Tuning a minibinder against SecB

The target was the protein-export protein SecB: MSEQNNTEMSFQIQRIYTKDISFEAPNAPQVFQKEWEPEVKLDLDTASSQLADDVYEVVLRVTVTATVGEDSAFLCEVQQAGIFSVGGIDGTQMAHCLGAYCPNILFPYARECITSLVARGTFPQLNLAPVNFDALFMNYLQQSEGAAQQQDA

The starting binder was: GLARSFLRRLRRLFRRRDLDAEVEERDNIVRVTLPANQVERVFFVDQGGRLVLVFIFKDGNMLFMLADDDVKRYEIEEDDDGYVTVTIEFRQ

This is the structural model for those sequences.
Amino acid sequence: MSEQNNTEMSFQIQRIYTKDISFEAPNAPQVFQKEWEPEVKLDLDTASSQLADDVYEVVLRVTVTATVGEDSAFLCEVQQAGIFSVGGIDGTQMAHCLGAYCPNILFPYARECITSLVARGTFPQLNLAPVNFDALFMNYLQQSEGAAQQQDA
Amino acid sequence: GLARSFLRRLRRLFRRRDLDAEVEERDNIVRVTLPANQVERVFFVDQGGRLVLVFIFKDGNMLFMLADDDVKRYEIEEDDDGYVTVTIEFRQ
Repeated sequence: MSEQNNTEMSFQIQRIYTKDISFEAPNAPQVFQKEWEPEVKLDLDTASSQLADDVYEVVLRVTVTATVGEDSAFLCEVQQAGIFSVGGIDGTQMAHCLGAYCPNILFPYARECITSLVARGTFPQLNLAPVNFDALFMNYLQQSEGAAQQQDA
Repeated sequence: GLARSFLRRLRRLFRRRDLDAEVEERDNIVRVTLPANQVERVFFVDQGGRLVLVFIFKDGNMLFMLADDDVKRYEIEEDDDGYVTVTIEFRQ
């Protein structure tokens, strides 16, 4: 008797796709003459929308800005999306799924796309630090659950 | 400078979301003001020695901005008028 209940959560990846990409190098070719010591900034945002009962699109947008000195070397942006079937969960579990679990699945695809675009600009490969969406979301949950519903101010 | 670069990144991200946010910069300080009724939580977190600004909106969407070691100090306030203000001072 391995099943303890008749209600189970379900999760399935229906499709993963790149929704949008952009790359620009506004100070080429002059930037190529500079010593490559970039300051790299990473921005991410997520958006989810319900397509049908238990079916959601999650879009992860990753924006990478590289500057050398005071000059922009490149700006690269990827919108990586997925269609997910998510059932048998609600409230906080659904928020975690759409806000952390799905973005964690999408991020490696977005990172690979960014790496390819940066290479097309003939810039050295970047070491994008891993982003742990679960850890970010867990900090939020811990503040809500473990601290008796305390709010950040 | 650092503040102006951060402001530019903020404006890009907020414009895409069609948020009713005011973002201003003066010297090395950036101030972001947005309606509290759109925001579930705003906080900074240290992830692997890097400071990350996190917005969680009431519709469940999230925004993450890597601030790194550019930030000297920061403050988050919610006023009685129903606005949340994030103030960030950058290194000179």

All structures and outcomes here were computed from predictions of the interface, and none was measured.

The first mutant changed M62->F and L63->Y in strand 5 of the binder. What this did, basically, was leave predicted binding about where it was. F62 kept the backbone hydrogen bonds to SecB's T46 but traded contact with target F137 for P103 and F133, while Y63 added a hydrogen bond to target D43. The larger rings brought no net gain, so the starting design remained the template.

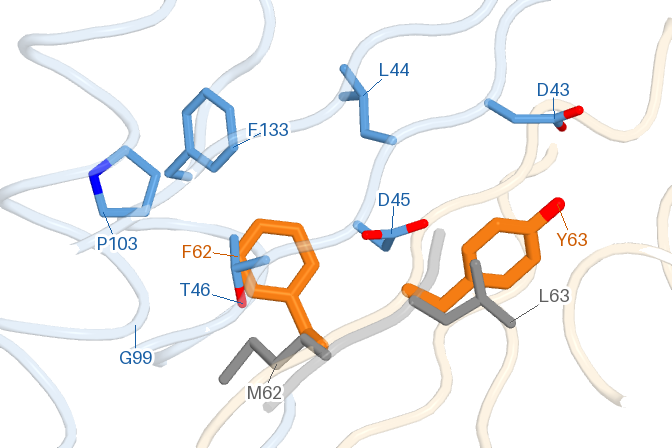
M62->F and L63->Y near target D43, D45, T46 and F133, with old side chains gray, new ones orange and target residues blue. These views use one predicted model apiece and draw its polar contacts as dashes; the text follows the consensus of the predictions, so the two can differ.

In our computational screen, R16->W in helix 1 together with L63->H was predicted to strengthen binding. Binder R16 had formed a salt bridge with target E77, but sat close to the like charge of target R61. Tryptophan lay against R61 without that repulsion. L63 had only rested on target D45, whereas histidine hydrogen-bonded to both D45 and the backbone of SecB's L44. Either change could have helped, and both entered the template.

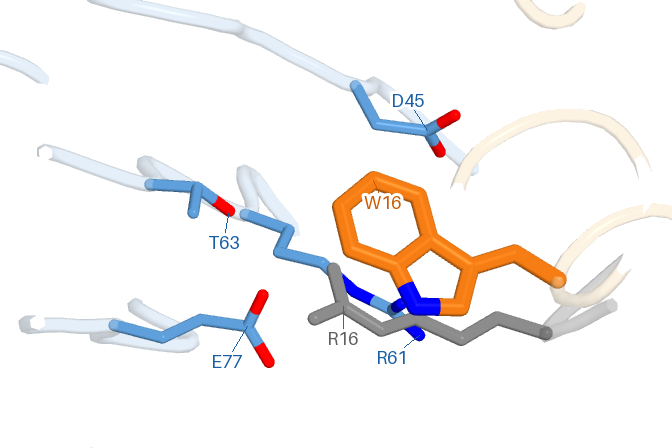
R16->W near target D45, R61, T63 and E77.

Predicted affinity after I76->S, in strand 6, was improved. The contacts did not explain this: isoleucine had shared a backbone hydrogen bond with target Q149, and serine only grazed that residue. Elsewhere, binder V45 picked up contact with target L136, so the effect may have been indirect. S76 was kept.

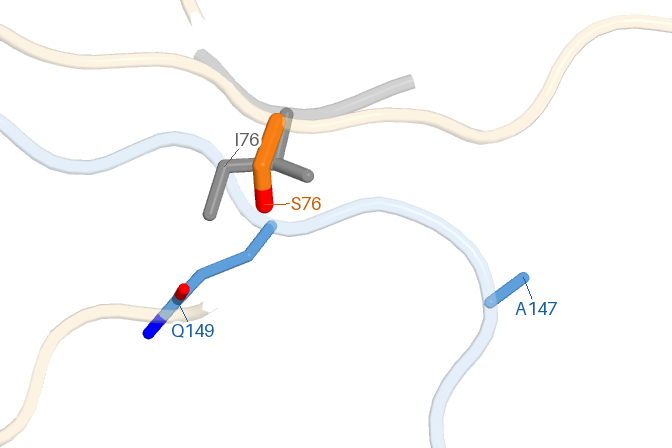
I76->S near target A147 and Q149.

Combining R17->Y in helix 1 with Y74->N in strand 6 probably impaired binding severely, going by the prediction. R17 had formed a salt bridge with target D45 and a hydrogen bond to the T46 backbone beside it, while Y74 had leaned on target Q151. Neither replacement held a steady contact. Losing a positive charge beside an aspartate was a plausible cost, though the two changes were not separated. Both were dropped.

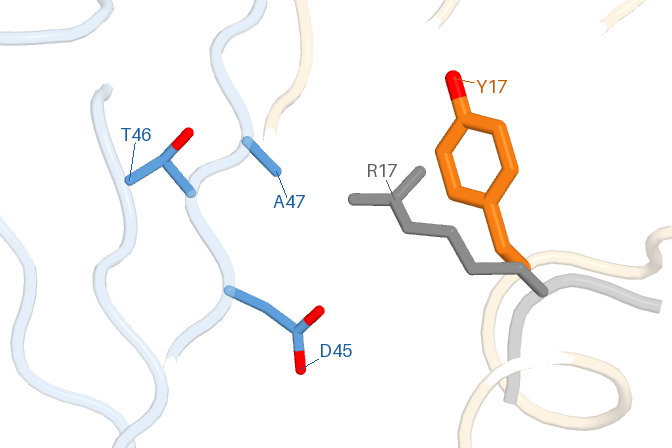
R17->Y near target D45, T46 and A47.

Model output for N61->S plus H63->L, both in strand 5, showed greatly impaired binding. Serine still touched target A47 but lost asparagine's contact with target T46 and its hydrogen bond to the S48 backbone. Leucine stayed against target D45, with no polar side-chain atoms to replace histidine's hydrogen bonds. The template was unchanged.

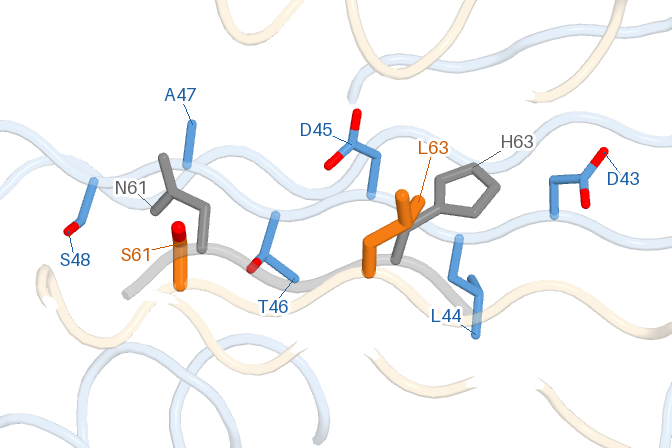
N61->S and H63->L along target residues D43 to S48.

What H63->L did on its own was sharply reduce predicted binding. The hydrogen bonds to target L44 and D45 disappeared, and binder R9 lost its bond to the backbone of target L42. This isolated position 63 and suggested that the acidic face of this SecB strand preferred a hydrogen-bonding partner to plain hydrocarbon. H63 stayed.

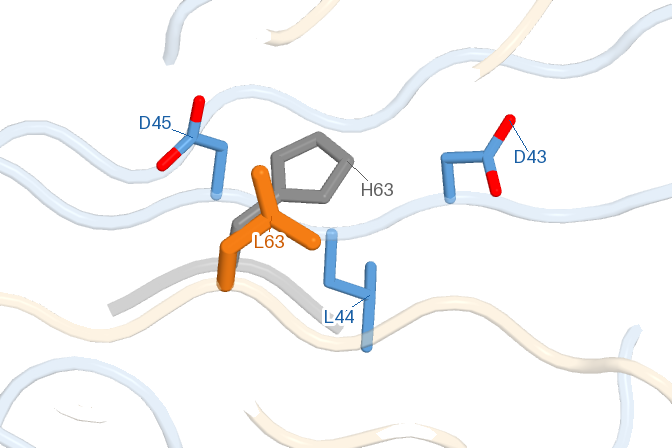
H63->L near target D43, L44 and D45.

In the screen, N61->T with F64->L, again in strand 5, was predicted to strengthen binding. Threonine gave up the hydrogen bond to target S48 but, unlike serine, stayed against both T46 and A47 of SecB. Leucine preserved phenylalanine's backbone pairing with target L44 and its hydrophobic contacts with target L44, F133 and L136. Such similar contacts left the gain unexplained, although threonine's preference for strands or an easier fit for leucine might have contributed. Both joined the template.

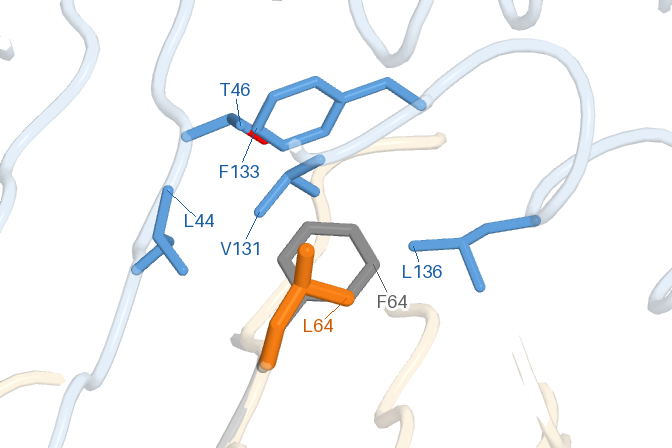
F64->L near target L44, V131, F133 and L136.

Computed affinity after W16->R, V45->A and H63->L was reduced. Arginine regained the salt bridge to target E77 and hydrogen-bonded to target T63, but again faced the positive R61. In strand 3, alanine hardly reached target L136 and N139, which valine had contacted, and position 63 lost its hydrogen bonds. The drop was milder than for H63->L alone, perhaps through some compensation, but none of these changes was kept.

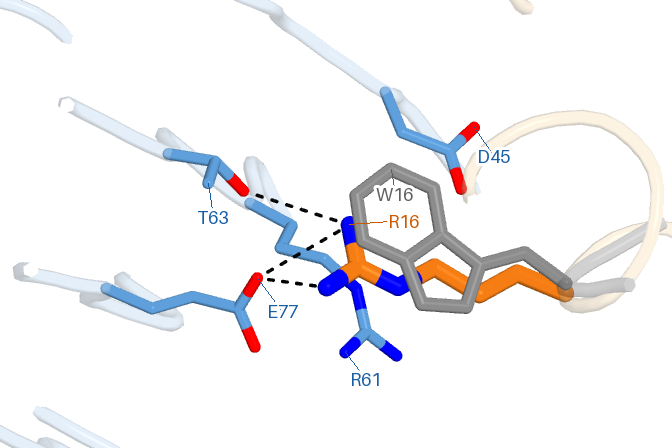
W16->R near target D45, R61, T63 and E77.

H63->L alone, now on the template carrying T61 and L64, probably weakened binding a great deal, according to the model. The binder shifted, leaving leucine against target A47, away from histidine's partners L44 and D45. Binder R17 also lost its salt bridge to target D45, which binder R9 took up. This hinted that H63 helped position the binder, and the template retained it.

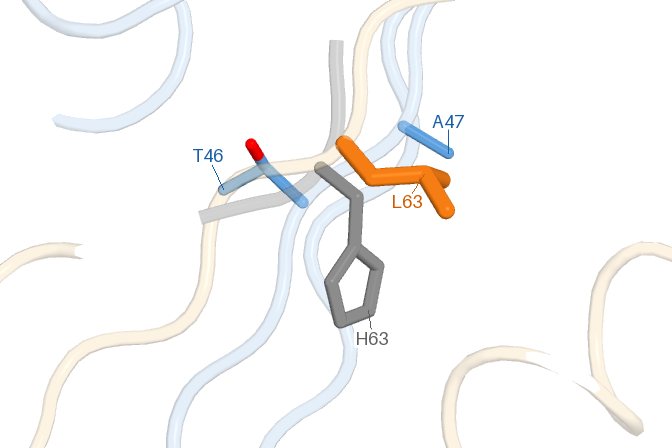
H63->L near target T46 and A47, with the old binder laid onto the new pose.

For G48->N with H63->L, the model returned much poorer binding. Loop position 48 had no stable contact with SecB as either residue. Leucine again lay against target A47 without the hydrogen bonds to L44 and D45, and the binder adopted a different pose. Losing histidine seemed enough to account for the result, and the pair was discarded.

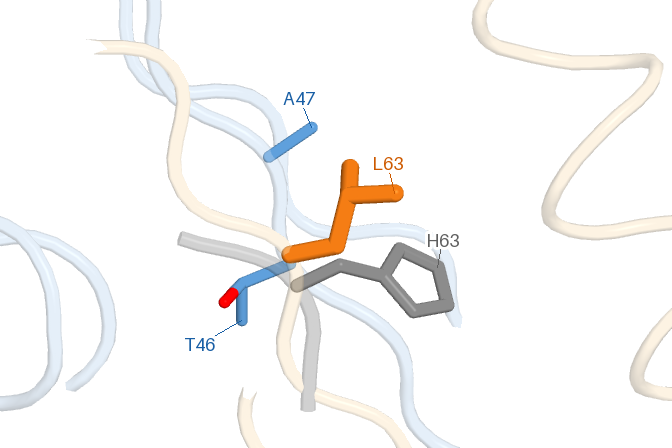
H63->L beside target T46 and A47, with the old binder superimposed on the new pose.

What L2->R, N37->S and V52->W did together was boost predicted binding. In helix 1, L2 had only brushed target E39 and K41, whereas arginine formed a salt bridge with E39. In strand 4, V52 had lacked a steady contact, but the much larger tryptophan reached a hydrophobic patch made of target L42, L44 and V131. Loop position 37 stayed out of contact. The charge pair and the added packing were the likeliest contributors, in unknown proportion, and all three changes were carried forward.

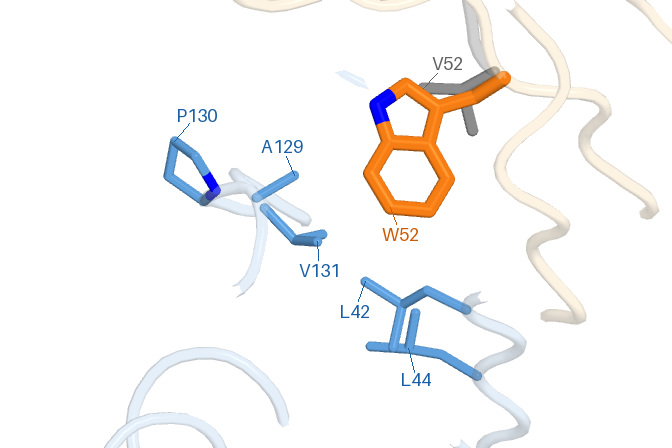
V52->W near target L42, L44 and V131.

Screened on this updated template, H63->L was predicted to weaken binding heavily. Leucine touched target D45, but the hydrogen bonds to it and to target L44 were gone, as was the bond from binder R9 to SecB's L42 backbone. The new contacts from R2 and W52 apparently could not cover the loss, so H63 remained.

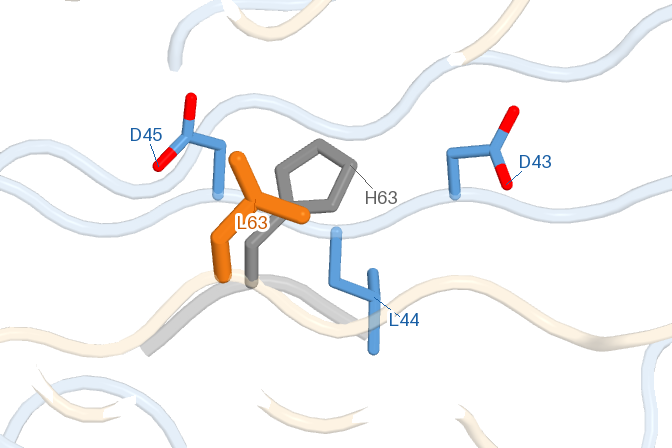
H63->L beside target D43, L44 and D45.

Modelled affinity after L13->F in helix 1 and R50->E in strand 4 was far lower. Position 13 only skimmed target D45 before and after, with phenylalanine also grazing target R61. Glutamate lost arginine's faint contact with target A129. These marginal contacts explained little, but binder Q47 also lost its packing and hydrogen bond with target N132, so the added bulk or reversed charge may have acted indirectly. The template stood.

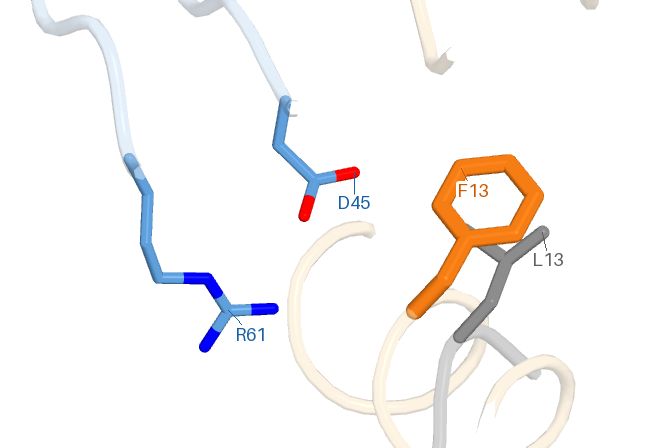
L13->F near target D45 and R61.

V71->S in a loop, with K72->A and S76->E in strand 6, probably did serious harm to binding, judging by the computation. In the template, K72 paired its backbone with target A153, and S76 by now had both backbone pairing and a further hydrogen bond with target Q149. V71 lightly touched A153. None of the replacements kept a steady contact, and binder D70 lost its salt bridge to target K41. Backbone bonds need no particular side chain, so the changes may have disturbed how the strand met SecB's acidic C-terminal end, perhaps by making it more negative. They were not kept.

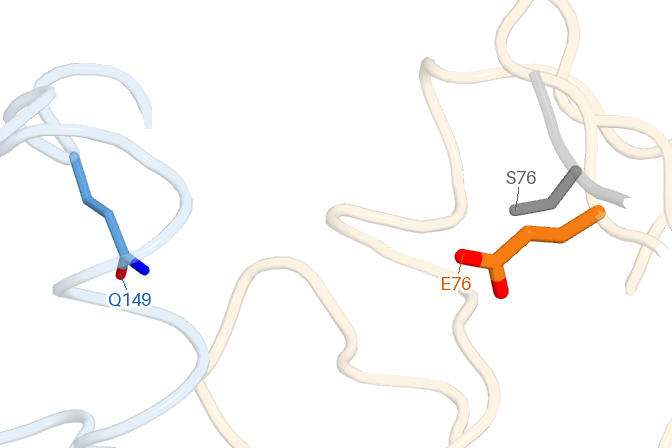
S76->E near target Q149.

Model output for E75->S, in strand 6, showed essentially unaltered binding. Both glutamate and serine rested against target Q150, suggesting that this contact needed neither length nor charge. The template kept E75.

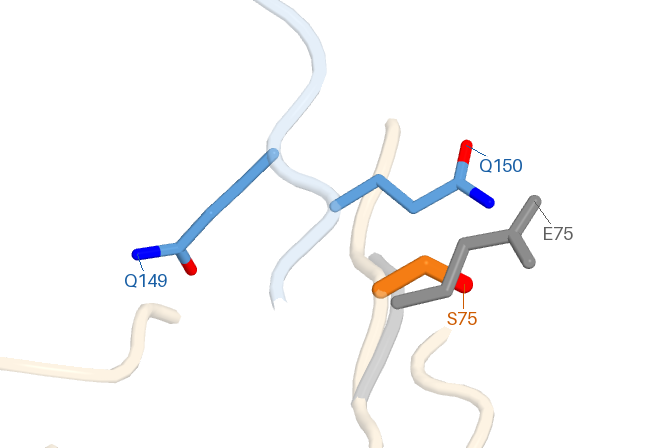
E75->S near target Q149 and Q150.

What Q47->N, M62->H and E75->N did, basically, was cut predicted binding by a wide margin. In strand 3, the shorter N47 still touched target L136 but lost glutamine's hydrogen bond to the backbone of target N132. H62 kept the backbone pairing with target T46 but exchanged methionine's contact with target F137 for G99, putting a polar ring in largely hydrophobic surroundings. N75 still contacted target Q150, making positions 47 and 62 the likelier causes. All three changes were dropped.

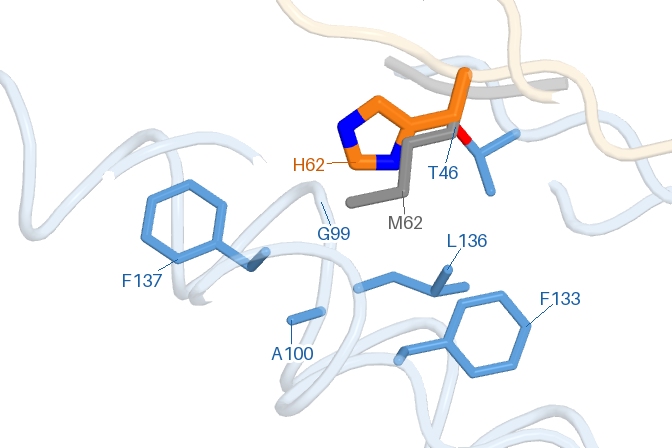
M62->H near target T46, G99, F133 and F137.

The best design overall carried L2->R, R16->W, N37->S, V52->W, N61->T, L63->H, F64->L and I76->S, and was predicted to bind far better than the starting binder, with a confidently modelled interface.

Its sequence was: GRARSFLRRLRRLFRWRDLDAEVEERDNIVRVTLPASQVERVFFVDQGGRLWLVFIFKDGTMHLMLADDDVKRYESEEDDDGYVTVTIEFRQ

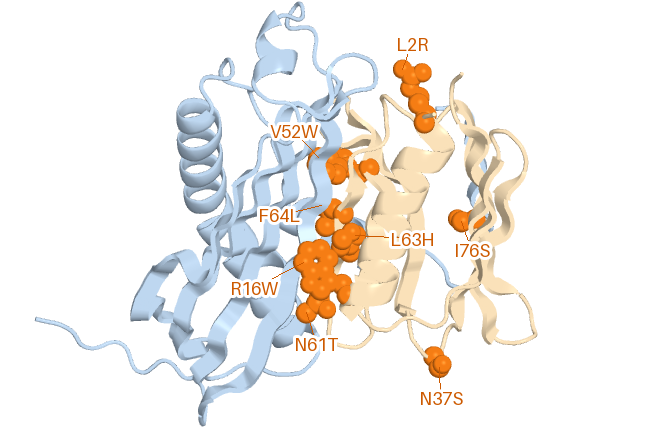
The whole final complex, with SecB pale blue, the binder pale orange and side chains that differ from the start as orange spheres.

The predictions favored a binder whose strand 5 paired its backbone with SecB's L42, L44 and T46, and whose strand 6 paired along target Q149 to A153. The clearest side-chain preference was histidine at binder position 63, hydrogen-bonding to target L44 and D45. Every mutant that restored leucine there fared worse. Toward SecB's hydrophobic L42, L44, V131, F133, L136 and F137, the favored binder presented nonpolar side chains: a bulky W52, a flexible M62 and an aliphatic L64.

Around that core, the predictions favored positive R2 and R17 opposite target E39 and D45, an uncharged W16 against target R61, T61 against target T46 and A47, and a Q47 long enough to reach target N132. These preferences, like the hydrophobic ones, came from combined changes and were less certain. Serine at binder position 76 helped on its own, while position 75 tolerated it. The things to avoid, by these predictions, were stripping polar partners from SecB's D45, replacing M62 with a polar residue while shortening Q47, and loosening strand 6 from the target's C-terminal segment.